# Fitting a minibinder to a Ruminococcus cofactor biosynthesis protein

The surface this binder covers is made of a strand, neighboring loops and part of a helix, with hydrophobic side chains bordered by polar and charged ones. It belongs to the dinitrogenase iron-molybdenum cofactor biosynthesis protein of Ruminococcus, and the binder is a helical miniprotein of 69 residues.

Target sequence: MIYKIAFASSDGENINEHFGAAKKFYIAEIDTEKDDYDIGGHVDVKPSCNGGQHEVSGFAAALDALGDVSAVVAQRAGPGAKKYIEEQGIRVYQIPLSIEQALCLLMEEKQWEVDKWRSHTKN

Starting binder: NREREEREEQLAELIRRAYSAKSAETRKIGRRLLRLTMIGPPNPDDPELDREIDEIAEELMRALEEEAQ

Modelled complex:
């Protein structure tokens, strides 16, 4: 099974962009049967934040450009972006590390399973 | 909100420094901080969670300062 993740990154190595400000997302695929990953190329997007106006249409356009991803990872995602993305069935993670560090973390925890990381979800 | 944005940038920097730290103890503190912040709260006004995050961040800052000596 392939789990696709988009990383907000300006350099292809570090998750150094906010979701709304990112101009590039790098797409990685985790093969959950082989426990292996591949970091592919990037997708160019228009930044989805525009001074607080038309944010929903910008979020929609960015997600459409990313295609069929299971998760989006950025250094930060504002509450509006997070809400919109999660309503589409896409996971949002705020991980201010390298793409490789984030992939290792996500694979180690099998993060394609929901809600293992937040204390509020554990009661 | 400028203060909230500055706090979030400070937290991100602490996490990055922790993941590069020499001490396994310091790296464990960084993982605790990341776990609390990576998904984000379902309610942006959660003062109990904010206090816990701030306490862990202070613990991490002390550990990082000790390593720098």
């Amino acid at each position: 099974m392939i789990y696709k993740i988009a990383f907000a990154s300006s350099d292809g190595e570090n998750i150094n962009e906010h979701f709304g400000a990112a101009k590039k997302f790098y797409i990685a695929e985790i093969d959950t049967e082989k426990d292996d990953y591949d970091i592919g190329g990037h997708v160019d997007v228009k930044p989805s934040c525009n001074g607080g106006q038309h944010e929903v249409s910008g979020f929609a356009a960015a997600l459409d450009a990313l295609g069929d991803v299971s998760a989006v990872v950025a250094q930060r995602a504002g509450p509006g972006a997070k809400k919109y993305i999660e309503e589409q069935g896409i996971r949002v993670y705020q991980i201010p590390l390298s793409i490789e560090q984030a992939l290792c973390l996500l694979m180690e925890e099998k993060q394609w399973e929901v809600d293992k990381w937040r204390s509020h979800t554990k009661n | 909100n400028r203060e909230r944005e500055e706090r979030e940038e400070q937290l991100a920097e602490l996490i990055r420094r922790a993941y590069s730290a020499k001490s396994a103890e310091t790296r464990k503190i960084g993982r605790r901080l990341l776990r609390l912040t990576m998904i984000g709260p379902p309610n942006p006004d959660d003062p109990e969670l904010d206090r816990e995050i701030d306490e862990i961040a202070e613990e991490l800052m002390r550990a990082l300062e000790e390593e720098a000596q």

Every structure and binding outcome here is a prediction, with no experimental measurement behind it.

In the starting model, the binder's first helix lies along target loop residues Gln75, Arg76, Pro96 and Leu97. Its second helix and the following loop meet the target strand at Tyr93, Gln94 and Ile95. Each step alters the current lead, the best design so far, and is judged against it.

## The strand and its neighboring loops

Q: Step 1 is M38W. Binder Met38 rests against target Tyr93, Ile95 and Trp117, and its backbone hydrogen-bonds to that of Gln94. Assume this change is introduced. Is binding predicted to drop?

A: No, it is predicted to stay about level, so the starting design remains the lead. Trp38 keeps the backbone bond and the contacts with target Tyr93 and Ile95, while trading Trp117 for Leu105, Leu106 and Gln111. The site apparently has room for a larger hydrophobic group without rewarding it.

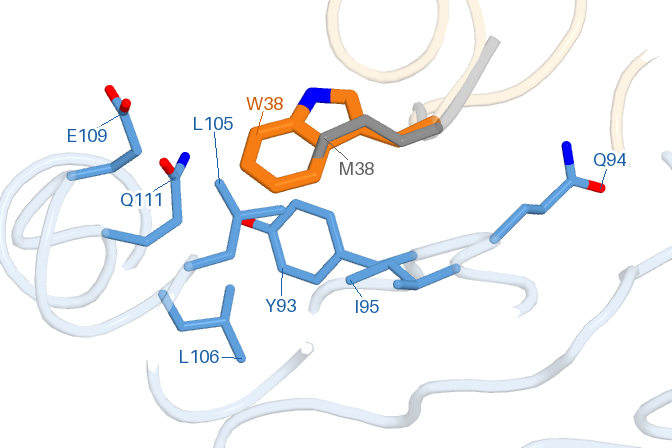
M38W beside target Tyr93, Gln94, Ile95 and Leu105, with the old side chain gray, the new one orange and target residues blue. In every panel, a dashed line is a polar contact in that particular model; the text goes by what most predictions agree on, which may be fewer bonds.

Q: Step 2 combines E9L, A12S and T37I. Binder Glu9 hydrogen-bonds to target Gln75, Ala12 sits against target Pro96, and Thr37 bonds through its backbone to target Gln94. Do these changes impair binding?

A: Yes, predicted binding is impaired, and they are dropped. Ser12 and Ile37 keep the earlier contacts, but Leu9 finds no lasting partner. The lost hydrogen bond may contribute, though the three changes cannot be separated.

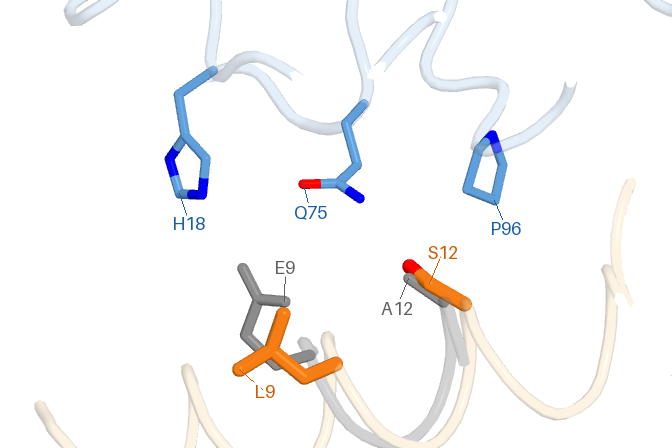
A12S and E9L with target His18, Gln75 and Pro96.

Q: Binder Arg16 hydrogen-bonds to target Gln75 and leans on Pro96, while binder Thr37 and Met38 hold the target strand around Gln94. Is binding impaired by R16F, T37Y and M38L in step 3?

A: Yes, it is predicted to be severely impaired. The variant cannot be placed reliably on the target, so there are no new contacts to show which change is responsible.

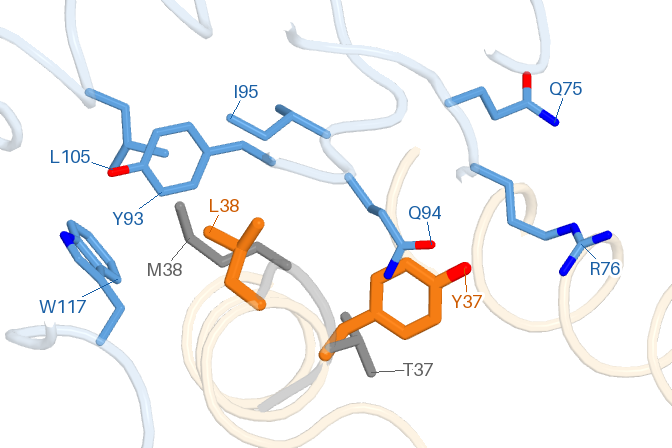
M38L and T37Y, laid onto the earlier design's pose, near target Tyr93, Gln94 and Ile95.

Q: Step 4 concerns only binder Arg16, the partner of target Gln75 and Pro96. If I introduce R16E, does binding go down?

A: Yes, predicted binding drops sharply. Glu16 still touches both target residues, but the hydrogen bond is gone. The binder also shifts, and its Thr37 loses the backbone bond to target Gln94. A likely factor is that glutamate reverses the charge and cannot donate a side-chain hydrogen bond.

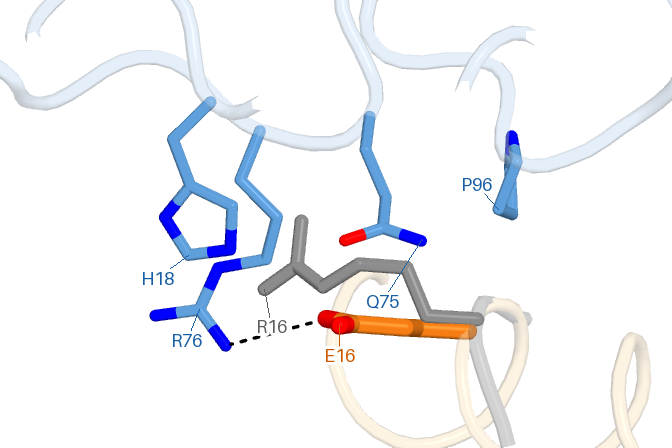
R16E near target Gln75, Arg76 and Pro96, with the old binder laid onto the new pose.

## Around target Pro96 and Leu97

Q: Step 5 is I15F. Binder Ile15 nestles against target Pro96 and Leu97. Should I worry about binding?

A: Yes, it is predicted to worsen greatly. Phe15 keeps target Pro96 but loses Leu97. Elsewhere, binder Tyr19 reaches target Gln101 and binder Arg31 forms a salt bridge with target Glu108, without making up the loss. A flat ring probably fits this spot less well than branched isoleucine, although both are hydrophobic.

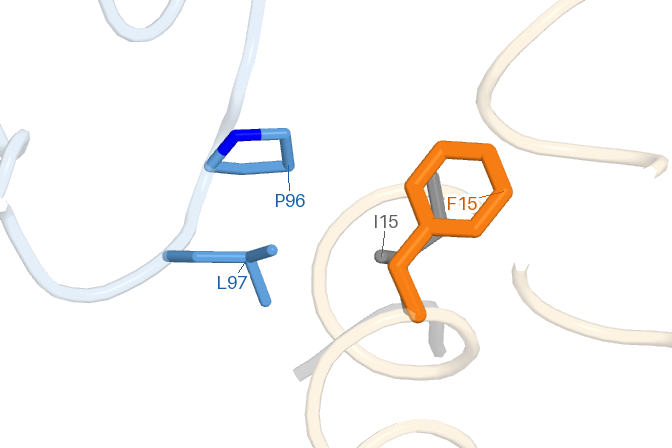
I15F with target Pro96 and Leu97.

Q: Step 6 makes I15V, R16S and Y19E. Binder Ile15 and Tyr19 both contact target Leu97, Ile15 and Arg16 both contact target Pro96, and Arg16 bonds to target Gln75. In short, what is the expected effect?

A: Binding is expected to diminish. Val15 retains only target Pro96, and Ser16 merely grazes Pro96 and Leu97. Glu19 lies against target Leu97 and Gln101, and binder Arg31 again pairs with target Glu108. The shorter side chains at 15 and 16 may cover the loop poorly, but neither is tested alone.

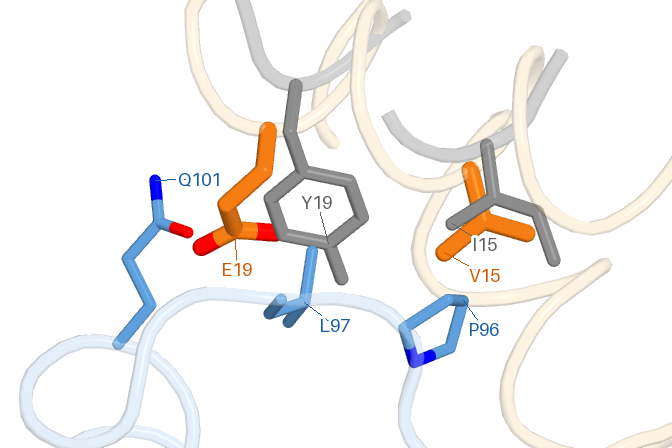
Y19E and I15V with target Pro96, Leu97 and Gln101.

Q: Binder Glu8 forms a salt bridge with target Arg76, Ala12 touches target Pro96, and Ile15 spans target Pro96 and Leu97. Assume step 7 introduces E8Q, A12M and I15W. Is binding predicted to drop?

A: Yes, it is predicted to drop steeply, and no dependable bound arrangement emerges. Enlarging two side chains that face the same proline could crowd it, though the loss of charge at position 8 may matter too.

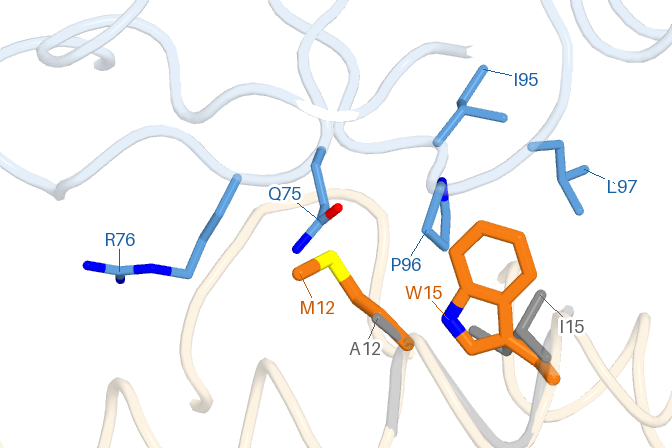
I15W and A12M, laid onto the earlier design's pose, near target Arg76, Pro96 and Leu97.

## Facing the target helix

Q: Step 8 is R35Y. Binder Arg35 only brushes target Glu109. Does this change impair binding?

A: No, predicted binding is left essentially intact, and the lead stays as it is. Tyr35 makes no persistent target contact, which suggests that one marginal side chain has replaced another.

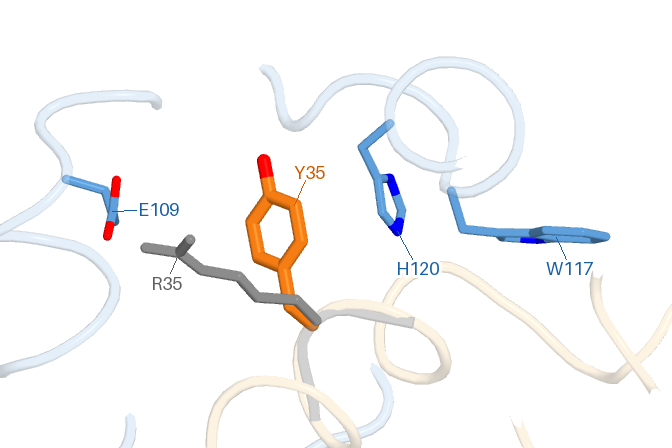
R35Y with target Glu109, Trp117 and His120.

Q: Step 9 joins R35Y with L36T and G40Y. Binder Arg35 skims target Glu109, Leu36 has no regular partner, and the Gly40 backbone hydrogen-bonds to target Arg118. Is binding impaired?

A: No, it is predicted to be preserved, with no gain to carry forward. This time Tyr35 lies against target Leu105 and Glu109 and hydrogen-bonds to the latter. Thr36 stays unengaged, while Tyr40 gives up the Arg118 bond and lightly touches target Lys82 and Gln94. Gains and losses may cancel, or these contacts may count for little.

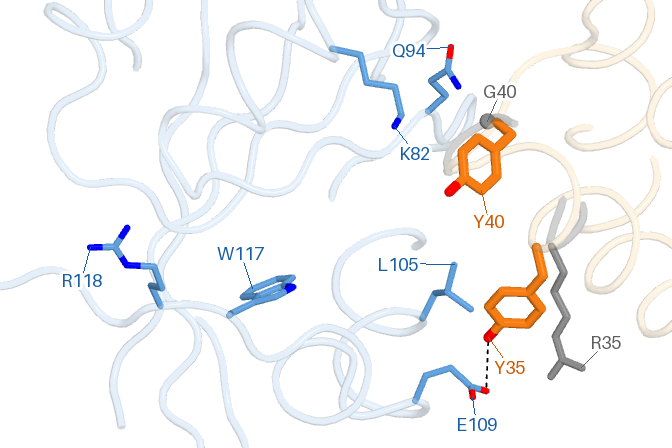
R35Y and G40Y with target Lys82, Gln94, Leu105, Glu109 and Arg118.

## Along the binder's first helix and across to the strand

Q: Step 10 returns to binder Ile15, which covers target Pro96 and Leu97. If I introduce I15Y, does binding go down?

A: Yes, predicted binding falls a long way. Tyr15 keeps target Leu97 but loses Pro96, the reverse of phenylalanine. Binder Tyr19 and Arg31 again pick up target Gln101 and Glu108, respectively. Neither ring covers both loop residues, which supports the inference that shape matters here.

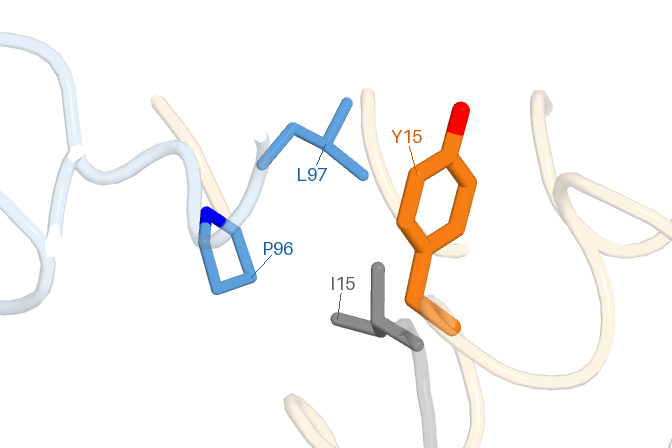
I15Y with target Pro96 and Leu97.

Q: Step 11 makes R16V, Y19F and R35A. Binder Arg16 engages target Gln75 and Pro96, Tyr19 rests on target Leu97, and Arg35 just reaches target Glu109. Is there reason to worry about binding?

A: Yes, it is predicted to worsen. Val16 keeps target Pro96 without a hydrogen bond, Phe19 keeps target Leu97, and Ala35 has no lasting contact. Losing the polar group at 16 is a plausible cause, but this step does not isolate it.

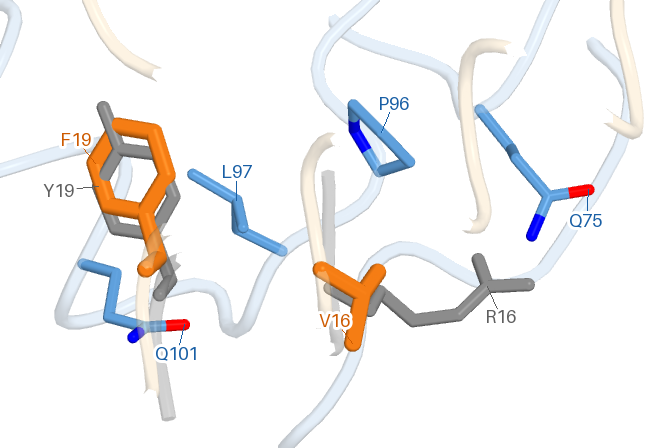
Y19F and R16V with target Gln75, Pro96 and Leu97.

Q: Step 12 brings E5L, E8I and I39W. Binder Glu5 grazes target Arg76, Glu8 forms a salt bridge with it, and Ile39 contacts target Tyr93, Trp117 and Arg118. What effect on binding is expected?

A: Binding is expected to diminish. Leu5 brushes target His18, and Ile8 touches target Arg76 without the salt bridge. Trp39 spreads over target Arg91, Tyr93, Gln111 and Arg118, and binder Pro41 meets target Pro79. The lost charge pairing, the bulkier loop or both could be responsible.

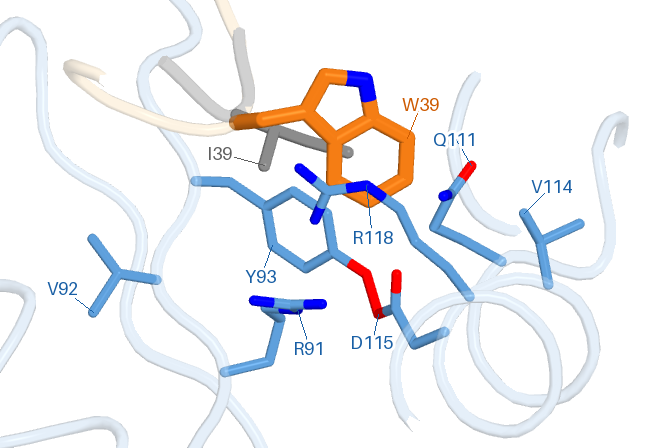
I39W with target Arg91, Tyr93, Gln111 and Arg118.

Q: Assume step 13 introduces R16H, replacing the binder arginine that bonds to target Gln75 and lies on Pro96. Is binding predicted to drop?

A: Yes, it is predicted to drop. His16 makes only glancing contact with target Pro96 and Leu97. Histidine can form hydrogen bonds, but its short, stiff side chain probably cannot reach a partner while staying against the proline.

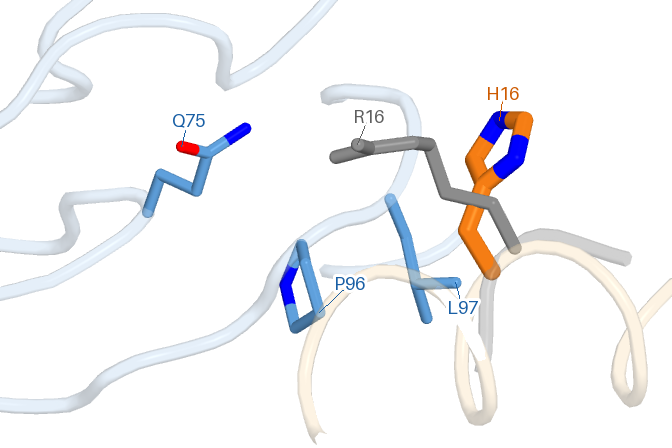
R16H with target Gln75, Pro96 and Leu97.

Q: Step 14 combines Y19V, L34I and M38D. Binder Tyr19 contacts target Leu97, Leu34 contacts target Ile95 and Leu105, and Met38 sits among target Tyr93, Ile95 and Trp117. Does this set impair binding?

A: Yes, predicted binding is badly impaired. Val19 keeps target Leu97, but Ile34 only skims Leu97 and Leu105. Asp38 touches target Tyr93, forms a salt bridge with Arg91, and hydrogen-bonds with Lys82 and the Gln94 backbone. The binder shifts, separating its Thr37 from the bond with target Gln94 and its Ile39 from target Tyr93. The new polar contacts seem a poor exchange for hydrophobic cover of target Ile95, though no single change can be blamed.

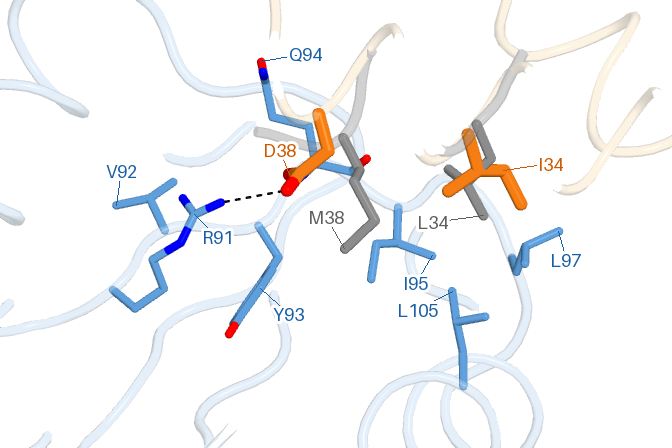
M38D and L34I with target Arg91, Tyr93, Gln94, Ile95 and Leu105.

## The interface and the helix behind it

Q: The current lead is still the starting design. Binder Glu52, in the third helix, has no sustained contact with the target. Is binding impaired by E52R in step 15?

A: Not at all; it is predicted to be enhanced, and this variant becomes the current lead. Arg52 has no sustained target contact either, so its contacts do not explain the gain.

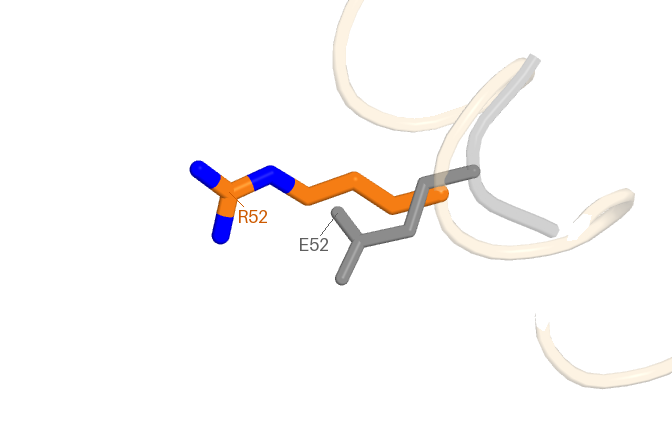
E52R, with no target residue close enough to be drawn.

Q: In the current lead's model, binder Asn1 has no stable partner and Ile39 touches target Tyr93. Binder Arg16 lies on target Pro96 and hydrogen-bonds to its backbone and to Gln75. If I introduce N1S, R16Q and I39G in step 16, does binding go down?

A: No, predicted binding goes up, and all three changes join E52R in the current lead. Ser1 remains unengaged. Gln16 loses target Gln75 but keeps both the packing and the backbone bond with Pro96. The Gly39 backbone bonds to target Lys82, and binder Met38 gains target Gln111.

Glutamine is a flexible hydrogen-bond donor, which may let it serve where the similarly shaped glutamate does not. Glycine may free the loop to turn its backbone toward the target. The credit still belongs to the three changes together.

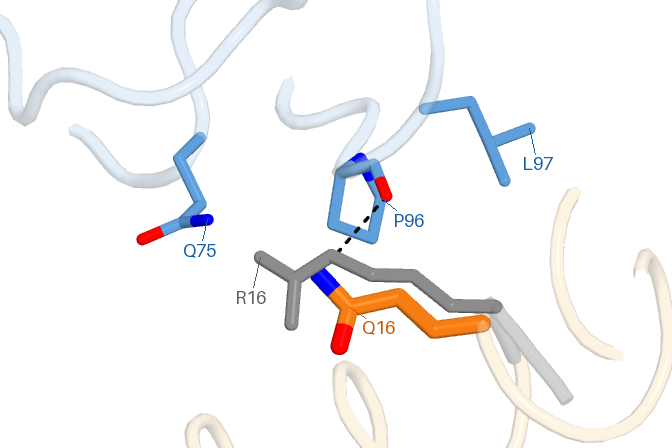
R16Q with target Gln75, Pro96 and Leu97.

Q: Step 17 is E55A. Binder Glu55, also in the third helix, makes no regular target contact. Should I worry that this harms binding?

A: No, the prediction leaves binding about where it is, and the change is not kept. Ala55 likewise has no target partner. Removing a negative charge from this helix therefore does not seem to help automatically.

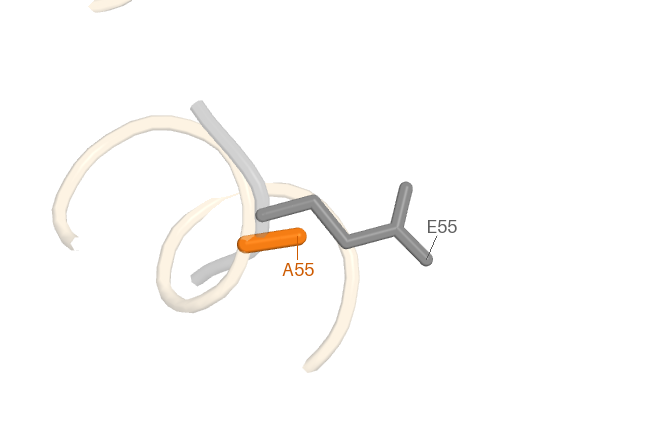
E55A, with no target residue near enough to appear.

Q: Step 18 is M38K. In the current lead, binder Met38 contacts target Tyr93, Ile95 and Gln111 and pairs backbone to backbone with Gln94. Briefly, what is the expected effect?

A: Binding is expected to diminish greatly, and Met38 stays. The variant has no trustworthy placement on the target. Lysine is long and flexible like methionine, so the likely difficulty is bringing a charge into a largely hydrophobic site.

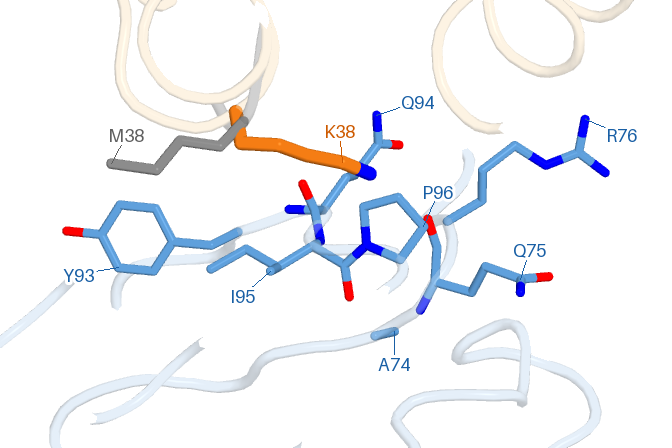
M38K, laid onto the earlier design's pose, near target Tyr93, Gln94 and Ile95.

## The whole interface

The best design comes from step 16 and carries N1S, R16Q, I39G and E52R. It is predicted to bind far better than the start, and its interface is modelled with confidence.

Final binder: SREREEREEQLAELIQRAYSAKSAETRKIGRRLLRLTMGGPPNPDDPELDRRIDEIAEELMRALEEEAQ

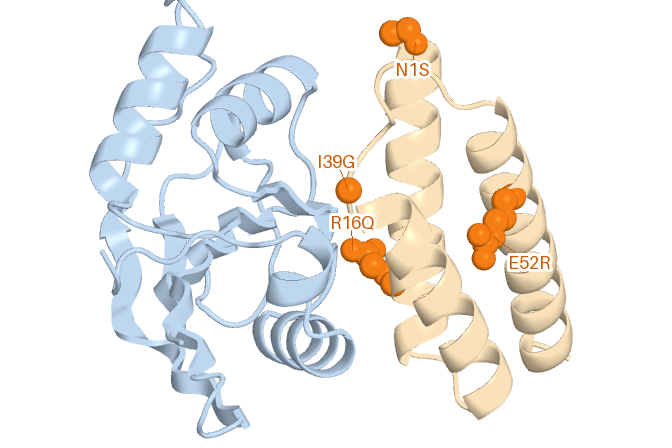
The whole final complex, with the target pale blue, the binder pale orange and the side chains that differ from the start as orange spheres.

At target Pro96 and Leu97, the predictions favor a close hydrophobic fit, supplied by binder Ala12, Ile15 and Tyr19. The evidence is clearest for isoleucine at 15, where every aromatic replacement tried comes with a large predicted loss. Position 16 does best with a flexible hydrogen-bond donor, arginine or glutamine, lying against the proline. Binder Glu8 and Glu9 also seem worth keeping, though they are only changed in combinations. In the final model, Glu8 bonds to target Gln94 and Glu9 forms the salt bridge with target Arg76.

At the strand, the predictions favor a sizable uncharged hydrophobic residue at binder position 38, methionine or tryptophan, covering target Tyr93 and Ile95 while its backbone pairs with Gln94. Binder Leu34 extends that cover to target Leu105, and glycine at 39 suits the adjoining loop in the combination tested. Binder Arg35 ends in a salt bridge with target Glu109, although the starting design tolerates tyrosine there. Arginine at 52 is favored for reasons its contacts do not reveal.

The predictions argue against rings at 15, glutamate or histidine at 16, and charge at 38. They also suggest that extra contacts at the edge do not repay a poorer fit along the target stretch from Tyr93 to Leu97.